Shaping a minibinder against an Aha1-like domain

The surface covered by this binder combined aromatic side chains from helices and loops, a polar loop, and scattered charges. It belonged to the Activator of Hsp90 ATPase homologue 1/2-like C-terminal domain-containing protein of Glaciibacter flavus. Every structure and binding outcome here was a computed prediction, and none was checked by experiment.

The target sequence, possibly one domain of the protein: MSARPTGRLVRREDGLYLQLDRLFSATIDDVWRSLTNPEAMSHWIGTYTGNPRTGAVKAKLSQSPHADWEYATVMEWDPPHRLQFDLGDGEFQRRVFCHLSEGGGHTTLTMGQRLHSPVEAGVVGPTLDFYLDRLTAYRHHEPLPSYDAYFSPYSLFYRELMVPPKSA

The starting 84-residue minibinder: GYKPKVKAKVIGHFLVIRIKIIDDDGEIIYVKVFVYLANLKLIIIAILEGGELSSYDDLDDIDNKPIREIIRKAIKKEVKKVFQ

Backbone model:
Amino acid sequence: MSARPTGRLVRREDGLYLQLDRLFSATIDDVWRSLTNPEAMSHWIGTYTGNPRTGAVKAKLSQSPHADWEYATVMEWDPPHRLQFDLGDGEFQRRVFCHLSEGGGHTTLTMGQRLHSPVEAGVVGPTLDFYLDRLTAYRHHEPLPSYDAYFSPYSLFYRELMVPPKSA
Amino acid sequence: GYKPKVKAKVIGHFLVIRIKIIDDDGEIIYVKVFVYLANLKLIIIAILEGGELSSYDDLDDIDNKPIREIIRKAIKKEVKKVFQ
Repeated sequence: MSARPTGRLVRREDGLYLQLDRLFSATIDDVWRSLTNPEAMSHWIGTYTGNPRTGAVKAKLSQSPHADWEYATVMEWDPPHRLQFDLGDGEFQRRVFCHLSEGGGHTTLTMGQRLHSPVEAGVVGPTLDFYLDRLTAYRHHEPLPSYDAYFSPYSLFYRELMVPPKSA
Repeated sequence: GYKPKVKAKVIGHFLVIRIKIIDDDGEIIYVKVFVYLANLKLIIIAILEGGELSSYDDLDDIDNKPIREIIRKAIKKEVKKVFQ
């Protein structure tokens, strides 16, 4: 389990992102399955129905008792390296990507979520740390963490992150 | 006065409330509120007014009373909907 918040703000072509990295002693295909197979996902985050290659799925990606199904537009699906999707619609839409790279007997996962403003990092950061630690625990057959342990201690850290300066 | 338009959605562990406030001059104030559903006490409020972004974790720190009361009313109403 992470002893401290792991995310950072990154400016990208289409906006400001909160990005987190995790390292796995596993093959890229094995990590990709944990991220994208609906049955595997159900152990650490949630699941989806439908075929991502069609460009749309219906997903419930939360352990919250208040969560409900949402449509996702799949903008990129490049097994075993990359996926990108927009979850939900309208003013509440969230863009998420995952990227996997393999080297040295390890697989690095980078997960990013686009923010509408830096203030959102105080909510998104603890949430992404939480689910990535659940993924790690699932893969290591360890007890899954609970959300309450993440939000209160991590929210301030993320709200105080410095926004990267714009280039040029 | 102010004409608020409110939309809300549960996203993960939070109720997310978006309030668009239009004044008589047509100026738009955007408000986004995150309410932690596990305790209903932890709130993060972002206000974008005139291109300036402000954030608060306590309603009583918002100096503009009409805006503060619009936000308070929206939180109360939308939280009630979640638990009905």

The binder met the target mainly through its strands and loops. Each variant was made from the best design so far, the incumbent, and compared with it. All swaps were in the binder.

The first variant was K7E/A8M/F34M. K7 had formed a salt bridge with target E91, A8 had grazed target F92, and F34 had rested against target E120 and V123. Predicted binding fell sharply. The salt bridge vanished and M34 kept only V123, so both the charge reversal and the lost ring were plausible causes.

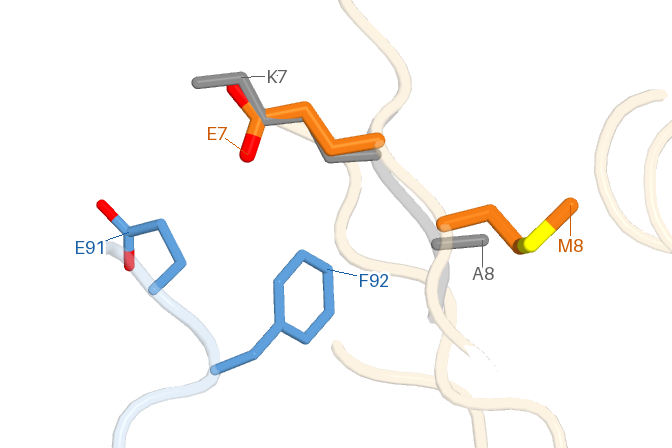
K7E and A8M near target E91 and F92, with old side chains gray, new ones orange and target residues blue. Here and below, any dashes link polar atoms that lie close in one sampled model; only those that persist from model to model count as bonds in the text.

In G12N/K32M/I44T, the swaps fell on a glycine whose backbone hydrogen-bonded to target S64, a lysine paired with target E120, and an isoleucine only skimming the surface. Predicted binding was essentially unchanged. N12 reached target T127 and T44 hydrogen-bonded to target R159, perhaps offsetting the lost salt bridge. The starting design stayed.

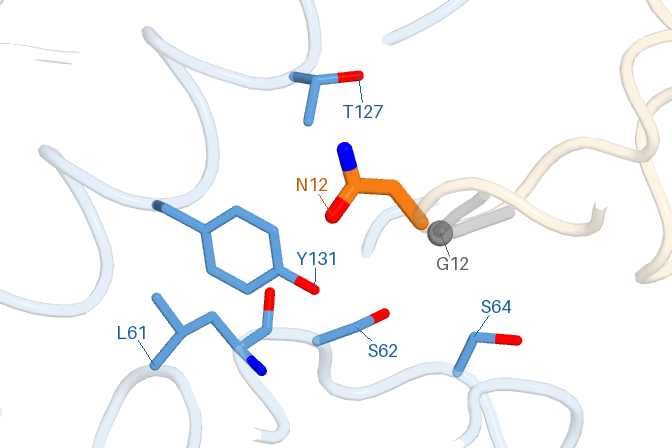
G12N beside target S62, S64, T127 and Y131.

K76E reversed a charge on the binder's helix, at a position with no lasting target contact. Expected affinity held level. The glutamate did not engage the target either, which probably explained the indifference.

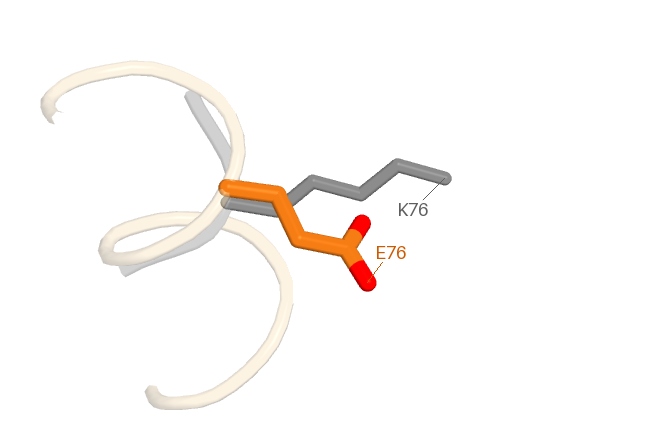
K76E, with no target residue near enough to draw.

A46S/F83W changed an alanine lying against target V119 and a phenylalanine against target H66. The pair was expected to reduce affinity. S46 still met V119, but W83 lost H66. That loss, or a hydroxyl beside a greasy valine, could have been responsible.

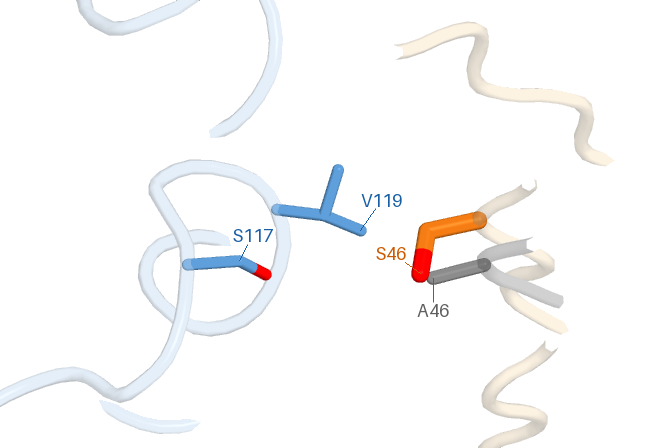
A46S near target S117 and V119.

V82F enlarged a helix residue that had only brushed target H66. Predicted binding stayed about the same. F82 settled against H66 while binder F83 let go, suggesting that one ring had simply replaced another.

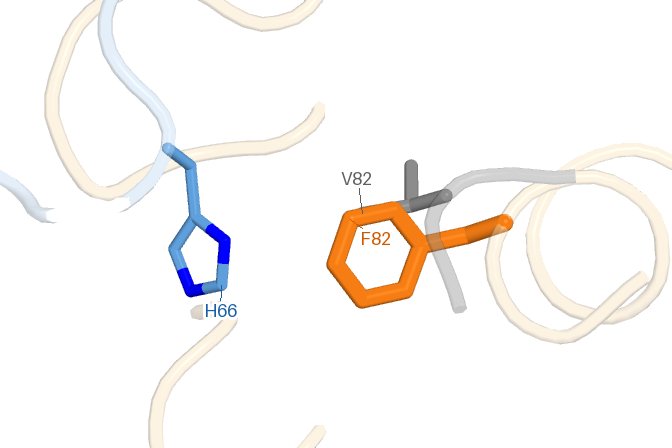
V82F beside target H66.

H13F replaced a loop histidine that touched target S64 and Y147. Predicted binding improved, and this variant became the incumbent. F13 kept both contacts and added target Q63 and F130. A larger, nonpolar ring probably suited the aromatic F130 and Y147 better.

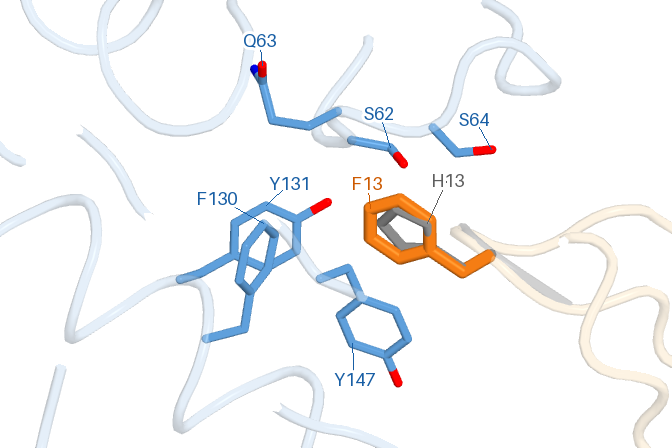
H13F among target Q63, S64, F130 and Y147.

Next door, F14L removed a ring that lay against target V123, Y147 and F151. The swap made no real difference to predicted binding and was not kept. L14 held Y147 and F151 while binder I44 picked up V123, so a smaller hydrophobic residue seemed sufficient.

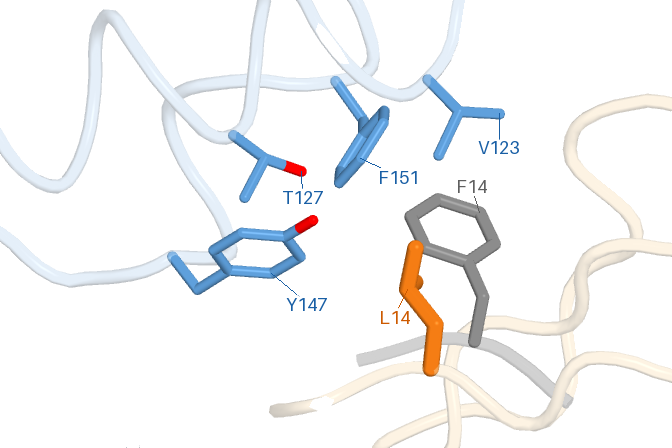
F14L with target V123, Y147 and F151.

I11A/L37S shortened two side chains, the first touching target F92 and R94, the second target H66. A large drop in predicted affinity followed. A11 lost F92 and scarcely reached R94, while S37 traded H66 for a hydrogen bond to target S64. That bond apparently could not replace the lost packing.

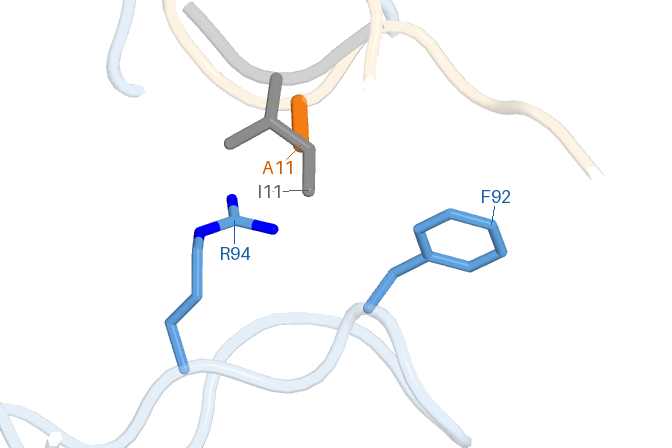
I11A near target F92 and R94.

S55V altered a strand serine in contact with target V119. Predicted binding was reduced. Although more hydrophobic, the valine only grazed V119, and binder L53 lost that contact too. Its branched shape may have fitted poorly.

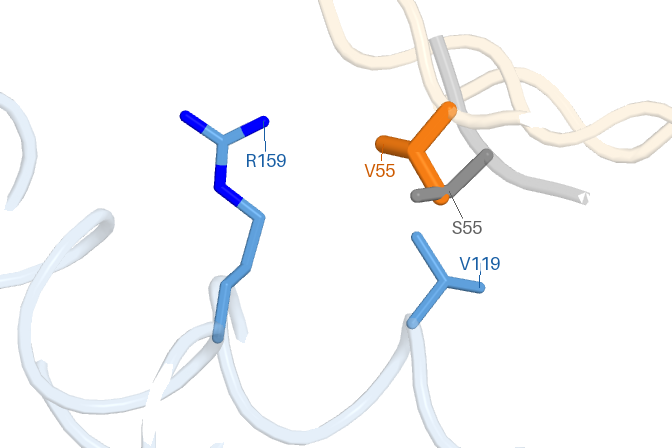
S55V near target V119 and R159.

F13A removed the ring that touched target Q63, S64, F130 and Y147. This swap was expected to reduce affinity. Alanine retained only Y147, supporting the idea that the position needed enough bulk to span the polar loop and the aromatic patch.

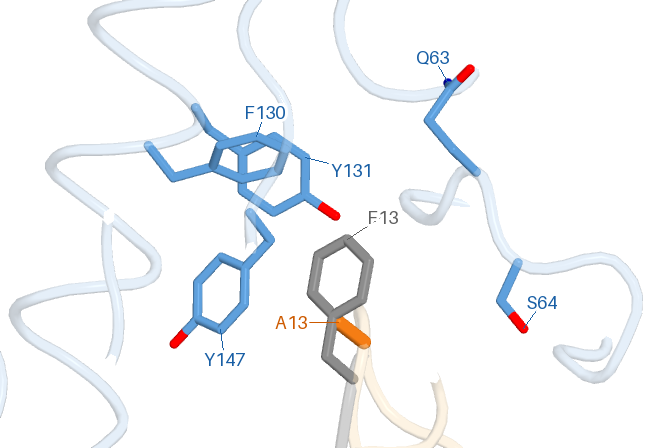
F13A with target Q63, S64, F130 and Y147.

I11L/L42I/A46W changed three contacts at once: I11 with target F92 and R94, L42 with target F151, and A46 with target V119. Modelled binding was much weaker. L11 kept its partners, I42 disengaged, and W46 added target S117. The salt bridge from binder K7 and the contact between binder L53 and V119 disappeared. The bulky tryptophan may have shifted the sheet, though it was never tested alone.

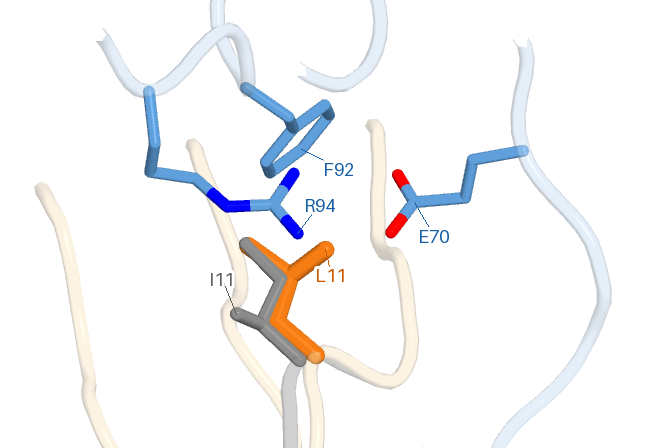
I11L near target E70, F92 and R94.

G12N/I43V revisited the glycine bonded to target S64, along with an isoleucine that had no stable contact. The pair was expected to enhance affinity and joined H13F in the incumbent. N12 kept the backbone bond, hydrogen-bonded to target S62 and Y131, and touched target T127. V43 met target F151 and made a backbone hydrogen bond to target R159. Asparagine's amide seemed well matched to the two hydroxyls, but G12N had also appeared in a neutral variant without those bonds, so the credit belonged to the pair.

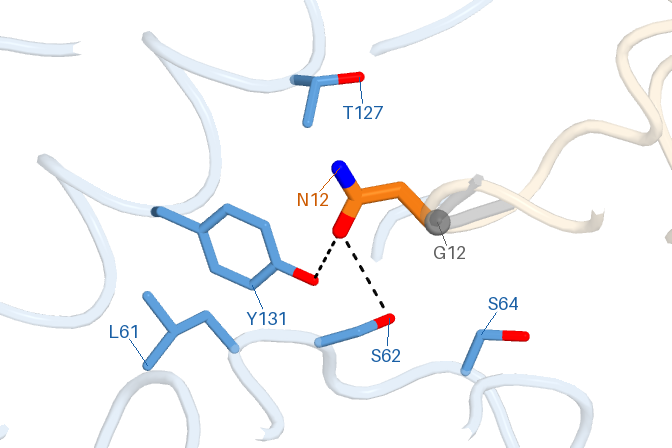
G12N among target S62, S64, T127 and Y131.

Of the residues changed in N39D/I71V/V82F, only V82 had a regular partner, target H66. Predicted binding was effectively unchanged, and the incumbent stood. F82 again held H66 at the expense of binder F83, while D39 and V71 stayed out of the interface.

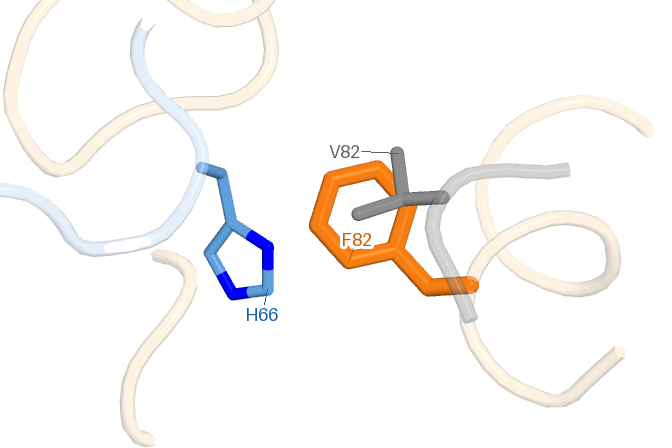
V82F next to target H66.

N12W/V16I replaced the asparagine bonded to target S62, S64 and Y131, and a valine on target F92. Predicted affinity dropped steeply. I16 kept F92, but W12 lost the side-chain hydrogen bonds, its backbone bond moved to S62, and binder F13 left target Q63 and S64. The large indole probably rearranged the loop.

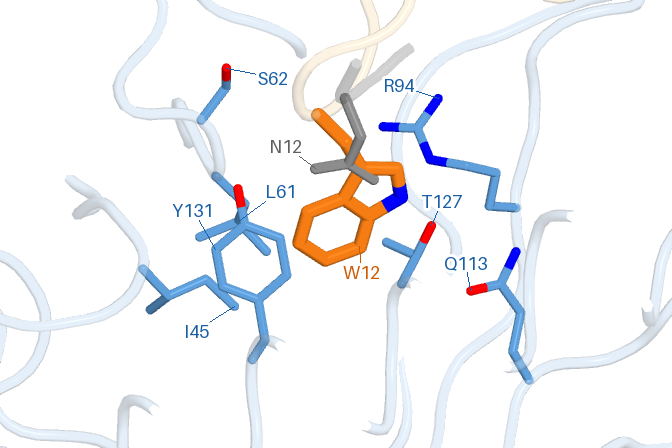
N12W with target L61, S62, T127 and Y131.

V16S/R18F/I44R changed the valine on target F92, an arginine that touched F92 and formed a salt bridge with target E91, and an isoleucine on target V119. Predicted binding improved, and all three swaps entered the incumbent. S16 kept F92, F18 lay against E91 and F92 without the bridge, and R44 touched V119 and target R159 despite the like charge. Binder K32 gained F92, and binder A46 and L53 regained V119. Better packing may have outweighed the electrostatic costs, but no swap was isolated.

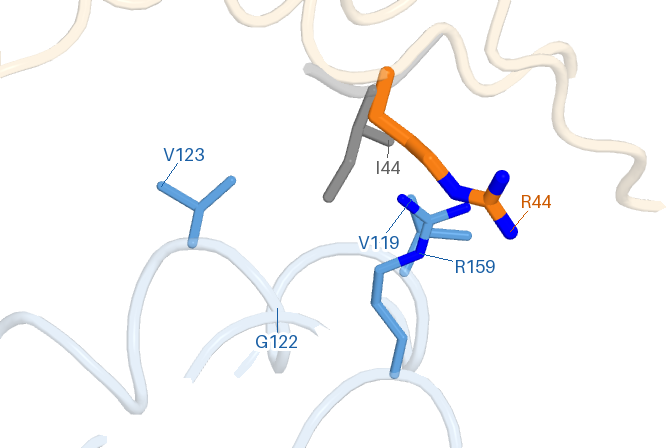
I44R near target V119, G122, V123 and R159.

K9E reversed a lysine that paired with target E70, touched target F92 and sat near target R94. Predicted binding was greatly reduced. The variant could not be placed reliably on the target, leaving its contacts unknown. Repulsion from E70 plausibly outweighed any attraction to R94.

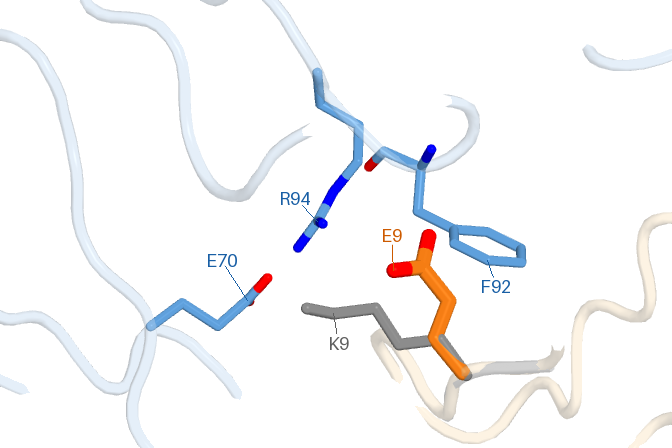
K9E, laid onto the earlier design's pose, near target E70, F92 and R94.

F14R/F83E put charges in place of two rings, one on target V123, Y147 and F151, the other on target H66. The variant was expected to reduce affinity severely. R14 kept only V123, and E83 lost H66. Since leucine had been tolerated at 14, that site probably needed hydrophobic character, although the second swap may have shared the blame.

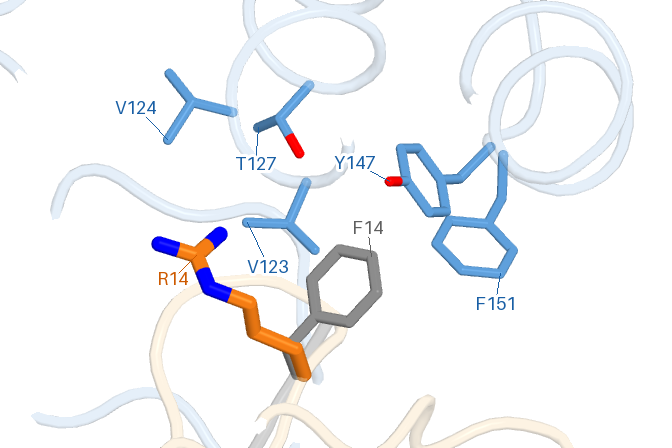
F14R among target V123, Y147 and F151.

The best design overall carried G12N/H13F/V16S/R18F/I43V/I44R. Its predicted binding was far better than the start's, and its interface was modelled with confidence.

Its sequence: GYKPKVKAKVINFFLSIFIKIIDDDGEIIYVKVFVYLANLKLVRIAILEGGELSSYDDLDDIDNKPIREIIRKAIKKEVKKVFQ

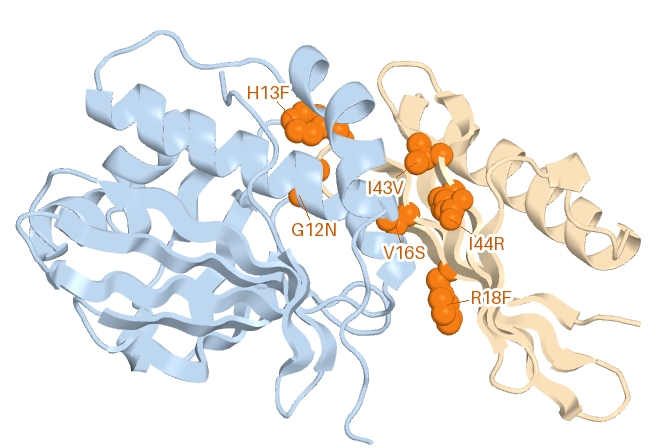
The final complex, with the target pale blue, the binder pale orange and side chains changed from the start as orange spheres.

The predictions favored a binder anchored by positions 9 to 14. They preferred lysine at 9 facing target E70, a sizeable aliphatic residue at 11 on target F92 and R94, and asparagine at 12 bonded to target S62 and Y131. Phenylalanine at 13, against target F130 and Y147, was the only gain traced to a single swap, while phenylalanine or leucine served at 14. Around this core, the favored design kept binder K7 opposite target E91, F18 on target F92, F34 on target V123, V43 on target F151, and A46 near target V119, though evidence for these came from combined swaps.

The predictions argued against acids facing target E70 or E91, alanine at binder 11 or 13, arginine at 14, tryptophan at 12 or 46, and valine at 55. Of those warnings, only the ones for positions 9, 13 and 55 rested on single swaps.